# Side chains at the interface of a minibinder and a sigma factor

The surface this binder covers is built from helices and adjoining loops, with leucines and tyrosines set among acidic and basic side chains. It belongs to a sigma-70 family RNA polymerase sigma factor from Eubacteriales, possibly a single domain of that protein.

Target sequence: MMDREQFTSAVLAAEPTLYRVAKTMLRSEHDCADAAQQAILRAWEQLDSLRSTRYFKTWLVRILINECSTILRRQQRLASYDAAAAEAIPAPAADDYSDLYAAITALEEKLRLPVELYYLEGFKTREIAGMLGIPENTVKTRLRAAREHLRKDLKGACFA

Starting minibinder, 64 residues: MVAVEELAERLSRSDDERVAGSALLLRAYARKHGMKVISREEFREFIRELKEKEFFFGNIERYL

In silico complex, binder last:
Amino acid sequence: MMDREQFTSAVLAAEPTLYRVAKTMLRSEHDCADAAQQAILRAWEQLDSLRSTRYFKTWLVRILINECSTILRRQQRLASYDAAAAEAIPAPAADDYSDLYAAITALEEKLRLPVELYYLEGFKTREIAGMLGIPENTVKTRLRAAREHLRKDLKGACFA
Amino acid sequence: MVAVEELAERLSRSDDERVAGSALLLRAYARKHGMKVISREEFREFIRELKEKEFFFGNIERYL
Repeated sequence: MMDREQFTSAVLAAEPTLYRVAKTMLRSEHDCADAAQQAILRAWEQLDSLRSTRYFKTWLVRILINECSTILRRQQRLASYDAAAAEAIPAPAADDYSDLYAAITALEEKLRLPVELYYLEGFKTREIAGMLGIPENTVKTRLRAAREHLRKDLKGACFA
Repeated sequence: MVAVEELAERLSRSDDERVAGSALLLRAYARKHGMKVISREEFREFIRELKEKEFFFGNIERYL
């Protein structure tokens, strides 16, 4: 069982991952920060349900993904924010790998999150399956589909 | 000494999903540096950059 000090340390260590994952799902920096803060609060409230501290990061990211999904559903209910999705362009500008990040951003939602979690955050396919509530084979299929999309974008993006 | 696209295709055929994904990283690296061919030394530099950026890739040095 984690005490308050252990929880705080583990959250601080996971915080960059929380923001990178939130940016994969949400369009605005404010929404990403809100989702991360809500996930941390919910994790504290539900800490007793964590069976082992070694699963903490995976468990916390699952809570974050749920918070991000809640925000997206709220934005869809408001209907006035179809334009907001277009306005909240996550610009991975001026990065060494800006073409790669732009191609990932262009992926459809169901492919984008598995790519982030697997290739950029280092989670295993079984862990991702648990986070997303889908079969592990579906995670693998989505990763393969994503790789094909990204290959096409990176191979011939500026041309032809 | 190897065409980037040839090396990337070889990587992408791997059974290891991490190795297969490194093909994308190689293409991105090659575009950033304007490369169509890559030497063994340049490939080692690519691997060093992936580690520095904390990207997750498999054992790809064997593909030299």

Every structure and binding outcome here is computed, not measured. Each candidate carries one swap in the binder and is ranked against the baseline, the best design up to that point.

## E9D

With E9D, the binder is predicted to hold the target about as firmly as the start does. The swap shortens an acidic side chain in helix 1. Neither version can be placed reliably on the target, so contacts cannot be compared. The start remains the baseline.

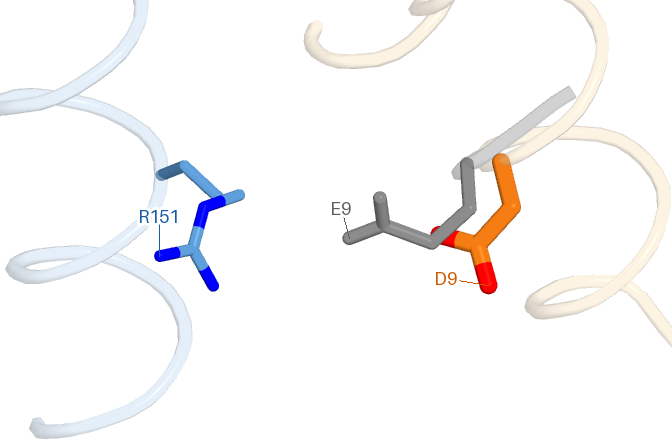
E9D near target R151, with the old side chain in gray, the new one in orange and the target residue in blue. Here and below, any dashes link polar atoms that lie close in one sampled model; the text follows the consensus of the predictions, so the two can differ.

## K53A

The binder with K53A underperforms the baseline in predicted binding. Alanine removes both length and positive charge from this helix 3 position, but the binding geometry is too uncertain to say which matters. K53 stays.

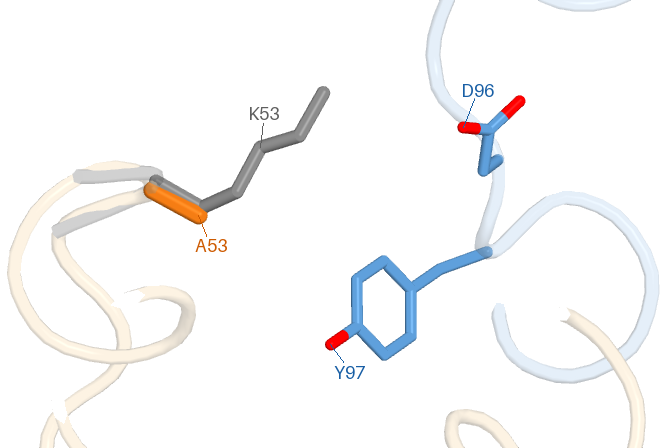
K53A with target D96 and Y97.

## E9L

Carrying E9L, the binder is essentially unchanged in modelled binding. Trading an acid for a hydrophobic side chain leaves its placement unresolved, and E9 is kept.

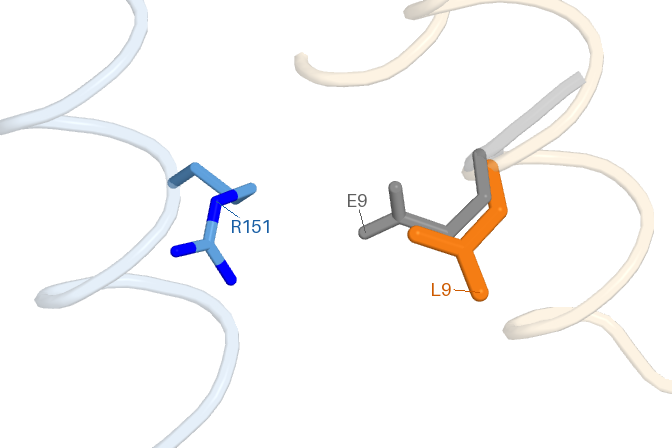
E9L with target R151.

## L25F

For L25F, predicted binding improves greatly. The leucine version has no dependable arrangement on the target, whereas F25, in helix 2, rests against target L100 and L120. The larger ring probably fills hydrophobic space between these leucines and helps fix the binder's orientation. This candidate becomes the baseline.

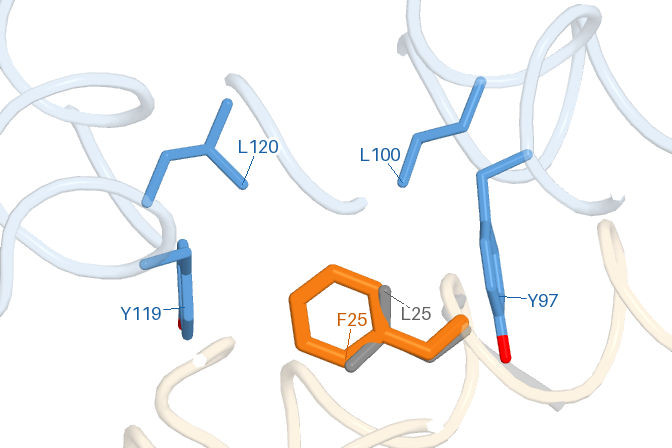
L25F among target Y97, L100, Y119 and L120.

## F25I

The complex with the F25I variant is computed to be far weaker than the baseline. Where phenylalanine meets target L100 and L120, isoleucine only grazes target Y97 and L100. Binder E9 also loses a salt bridge to target R151, and binder R27 and R31 lose contacts with target L154. A smaller aliphatic group seems unable to replace the ring, so F25 stays.

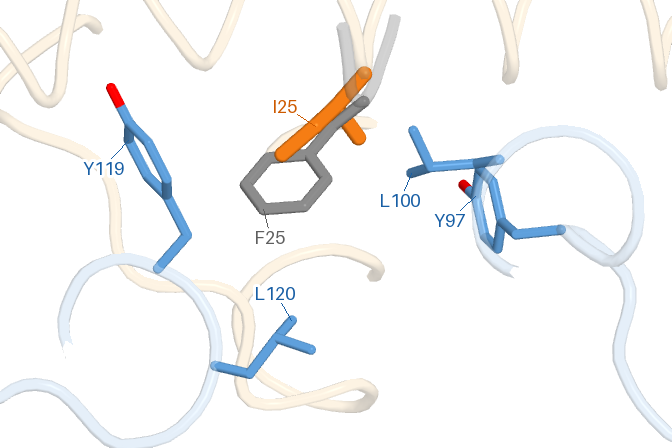
F25I among target Y97, L100, Y119 and L120.

## F56P

When F56P is tried, binding holds roughly steady in the model. Binder F56, in a loop, lies along target Y119 through G122 and forms a backbone hydrogen bond with Y119. Proline loses that bond but still touches target Y119, L120 and G122, suggesting that a compact ring covers enough of this surface. The baseline keeps F56.

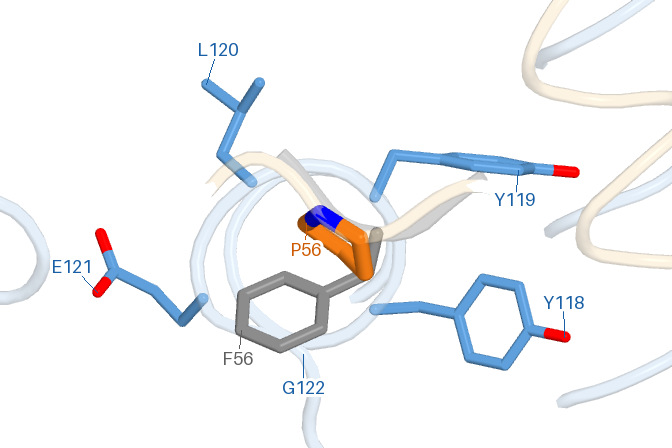
F56P beside target Y118 through G122.

## E49S

With E49S, the binder is predicted to hold the target more firmly. Binder E49, in helix 3, touches and hydrogen-bonds to target Y97, but brings a negative charge close to target D96. Serine keeps the hydrogen bond without the charge, so relief of repulsion is a likely explanation. Binder A28 also gains contact with target L100 and L154. E49S joins L25F in the baseline.

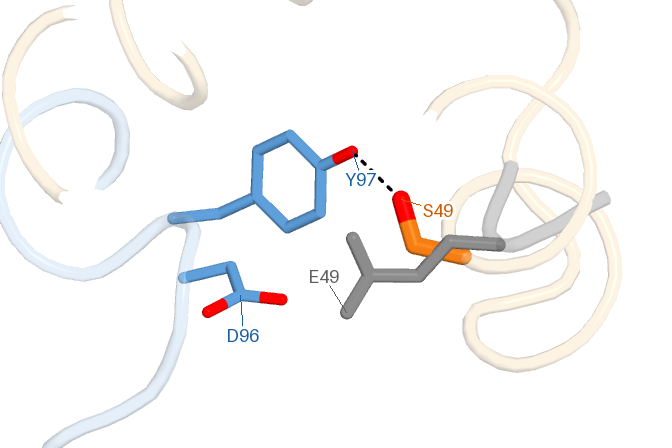
E49S with target D96 and Y97.

## K53D

The binder with K53D falls far short of the baseline in predicted binding. Lysine forms a salt bridge with target D95, lies against target Y97 and hydrogen-bonds to target Y101. Aspartate merely brushes that Y97. It is probably too short to span the site, and its charge is poorly suited to an acidic neighbourhood. K53 stays.

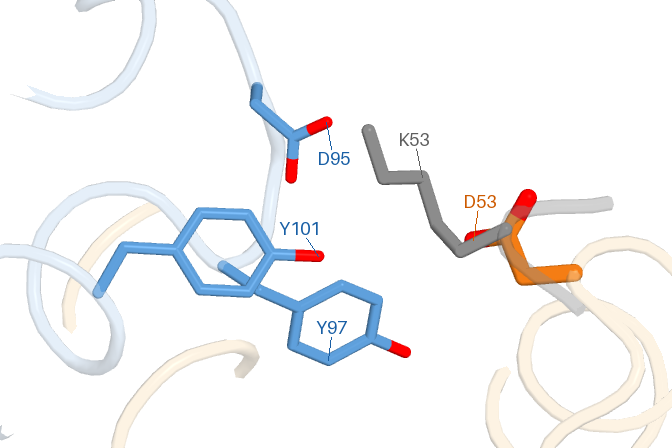
K53D with target D95, Y97 and Y101.

## F25W

Carrying F25W, the binder is impaired in modelled binding. Tryptophan retains the contacts with target L100 and L120 and adds target Y97 and Y119. However, binder A28 parts from target L100, and hydrogen bonds disappear from binder R31 to the target D153 backbone and from binder K53 to target Y101. The bulkier ring may gain its contacts at the expense of the surrounding fit. F25 is kept.

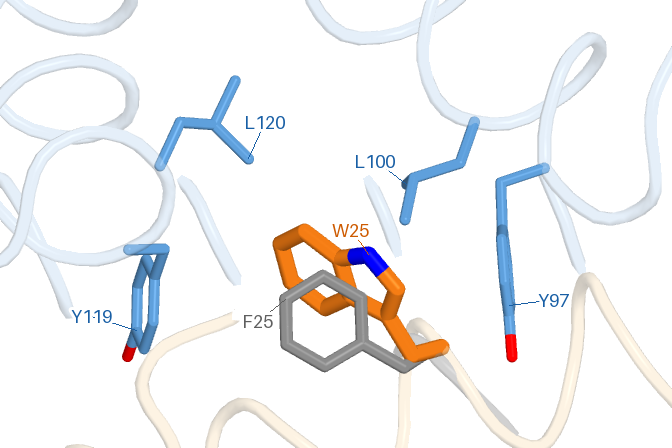
F25W among target Y97, L100, Y119 and L120.

## G21Y

In the case of G21Y, predicted binding suffers severely. Binder G21, in helix 2, makes only glancing contact with target Y119 and R147, and with tyrosine the binder no longer has a reliable placement. Glycine may allow a close approach that leaves no room for a large ring. G21 stays.

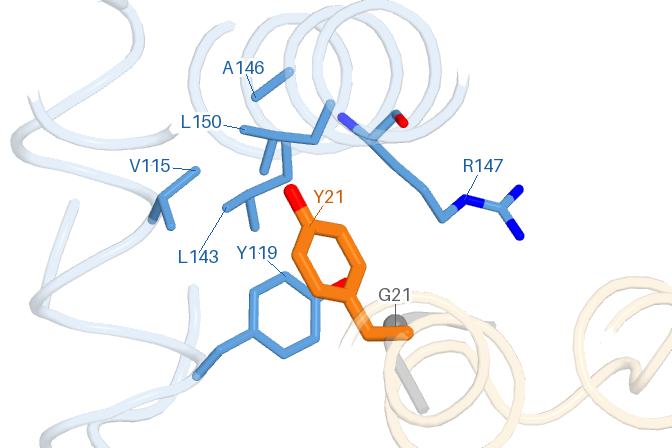
G21Y with target V115, Y119, L143, A146, R147 and L150.

## H33A

The complex with the H33A variant is computed to be about as tight as the baseline. Histidine, in helix 2, touches and hydrogen-bonds to target D96, while alanine makes no persistent target contact. That bond apparently adds little, perhaps because water can satisfy the same groups. The swap is not carried forward.

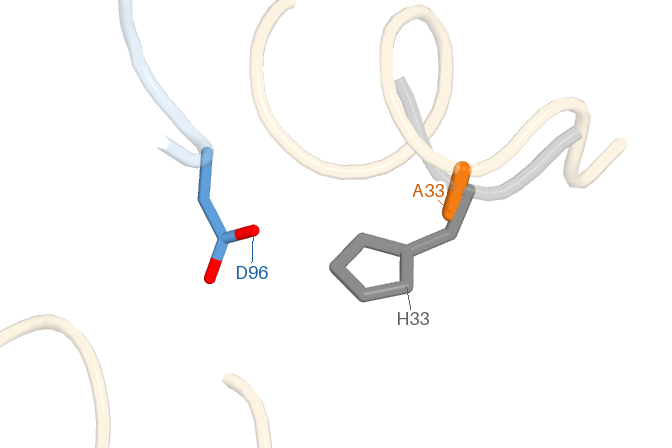
H33A with target D96.

## F46E

When F46E is tried, binding drops sharply in the model. Binder F46, in helix 3, leans on target Y97. Glutamate keeps that contact and adds a hydrogen bond to it, but places negative charge near target D96. Binder S49 loses its bond to target Y97, and binder F25 separates from target L120. Repulsion and loss of the ring plausibly outweigh the new bond. F46 stays.

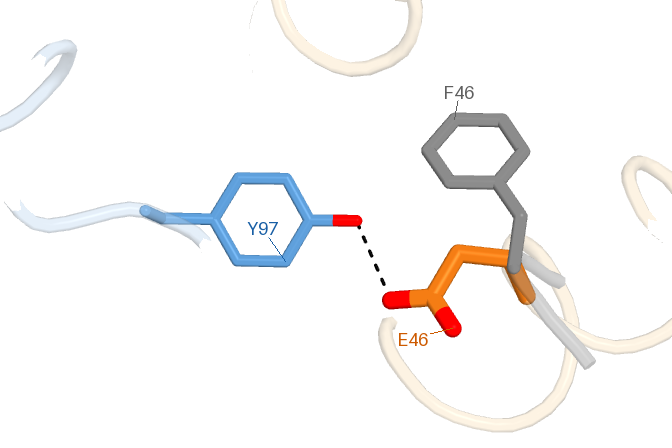
F46E with target Y97.

## E17I

With E17I, the binder is expected to hold the target about as firmly as before. Isoleucine, in helix 2, gives up glutamate's salt bridges to target R144 and R147, but preserves contact with target Y118 and a backbone hydrogen bond to target Y119. The charge pairs seem to offer little net benefit. The baseline retains E17.

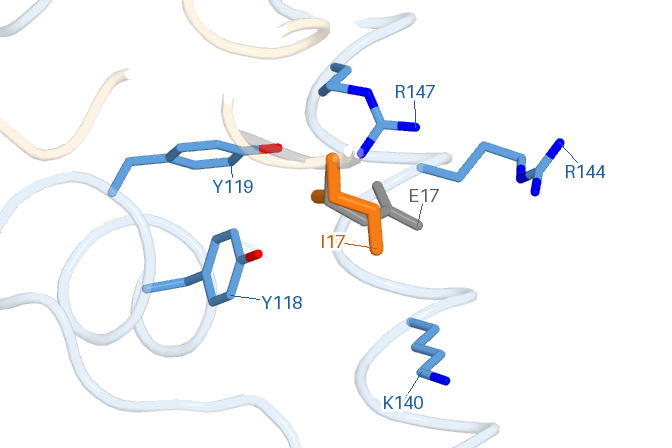
E17I with target Y118, Y119, K140, R144 and R147.

## A28L

The binder with A28L underperforms the baseline by a wide margin in predicted binding. Both side chains reach from helix 2 to target L100 and L154. With leucine, though, binder L24 loses contact with target R147 and R151, and binder E5 loses its salt bridge to target K155. Extra bulk probably wedges a close-fitting helix out of position. A28 stays.

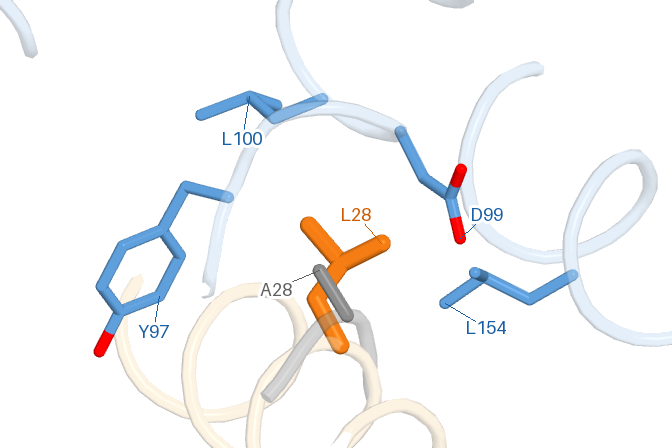
A28L with target Y97, D99, L100 and L154.

## K53I

Carrying K53I, the binder is greatly impaired in modelled binding. Lysine's interactions with target D95, Y97 and Y101 vanish, and isoleucine finds no lasting replacement. Nearby binder F55 also leaves both tyrosines. A shorter side chain that branches near the backbone may lack the necessary reach. K53 is kept.

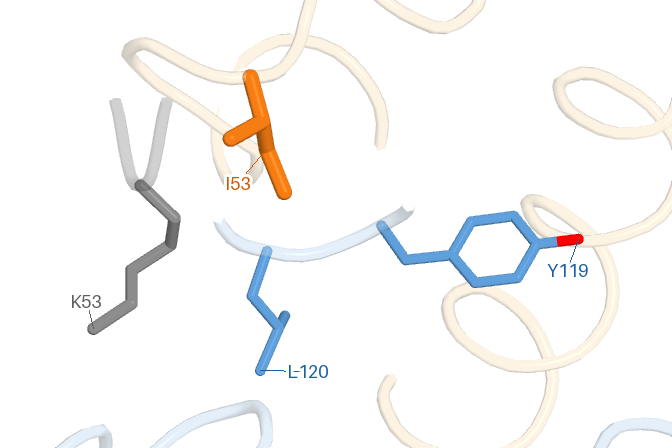
K53I with target Y119 and L120, the old binder superimposed on the new pose.

## F46Y

For F46Y, predicted binding suffers. Either ring sits against target Y97, and binder A28 loses contact with target L154. The added hydroxyl may be awkward to accommodate, but the local contacts do not explain the decline. F46 stays.

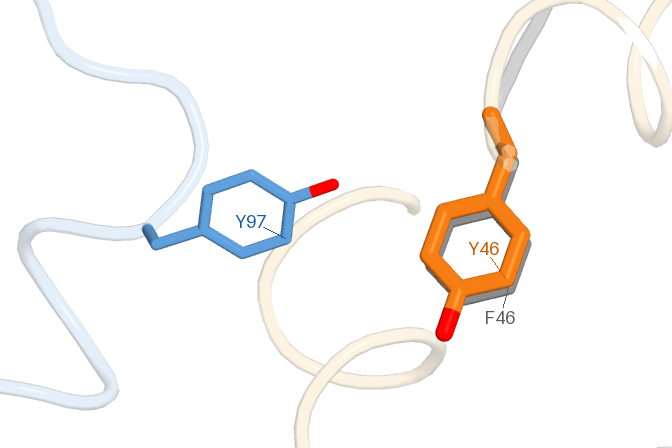
F46Y with target Y97.

## R18V

The complex with the R18V variant is computed to be about as tight as the baseline. Arginine, in helix 2, touches target Y118 and G122 and hydrogen-bonds to their backbones. Valine keeps only the packing against Y118. New contacts, including binder F25 with target Y97 and Y119, may compensate. R18 is retained.

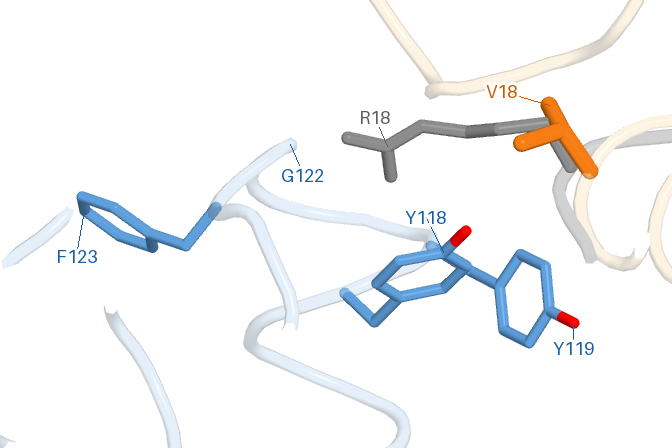
R18V with target Y118, Y119, G122 and F123.

## K53M

When K53M is tried, binding holds about level in the model. Methionine loses lysine's salt bridge to target D95 and hydrogen bond to target Y101, yet lies against both target Y97 and Y101. Since alanine, aspartate and isoleucine all fare worse than lysine, a long, flexible side chain appears more important here than positive charge. The baseline keeps K53.

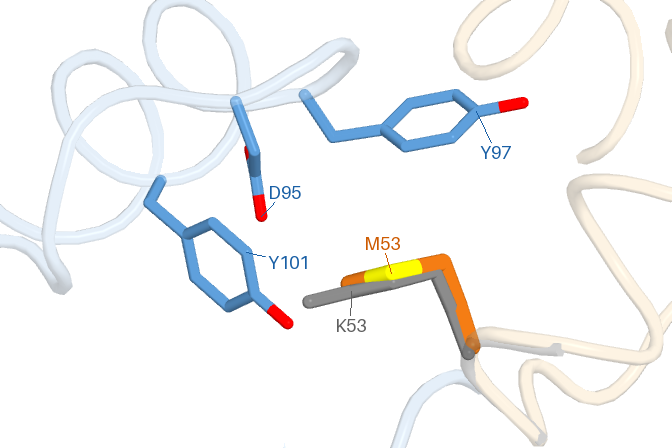
K53M with target D95, Y97 and Y101.

## What the target asks of a binder

The best design carries L25F and E49S, and its predicted binding is far better than that of the start, with a confidently modelled interface.

Final sequence: MVAVEELAERLSRSDDERVAGSALFLRAYARKHGMKVISREEFREFIRSLKEKEFFFGNIERYL

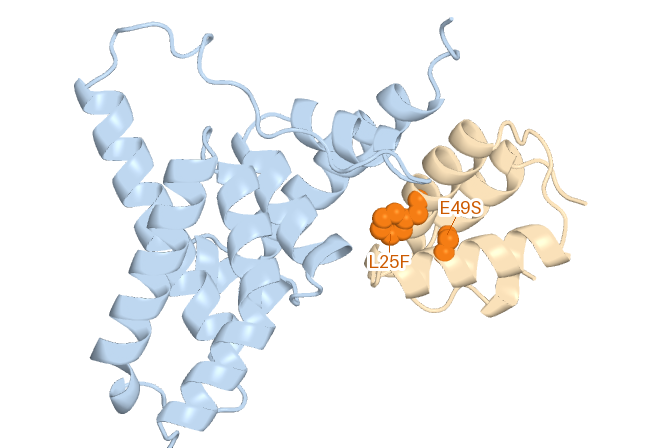
The whole final complex, with the target in pale blue, the binder in pale orange and the swapped side chains F25 and S49 as orange spheres.

The predictions favor a closely fitted hydrophobic face on binder helix 2. Position 25 does best with phenylalanine against target L100 and L120, ahead of smaller leucine or isoleucine and larger tryptophan. Binder G21 and A28 appear to need to stay small. Binder L24 extends this face to target L150 and L154, and binder R31 and K32 pair with target D99, although no swap tests their importance.

Around target Y97 and Y101, the predictions favor phenylalanine at binder position 46, a small neutral hydrogen-bonding residue such as serine at 49, and a long unbranched side chain, lysine or methionine, at 53. Binder positions 17, 18, 33 and 56 each tolerate the swap tried, despite losing polar interactions. Position 9 also seems tolerant, but is varied only where the binder's placement is uncertain.

The features to avoid, by these predictions, are bulk at binder positions 21 and 28, short side chains at 53, polar replacements for F46, and negative charge facing target D95 and D96.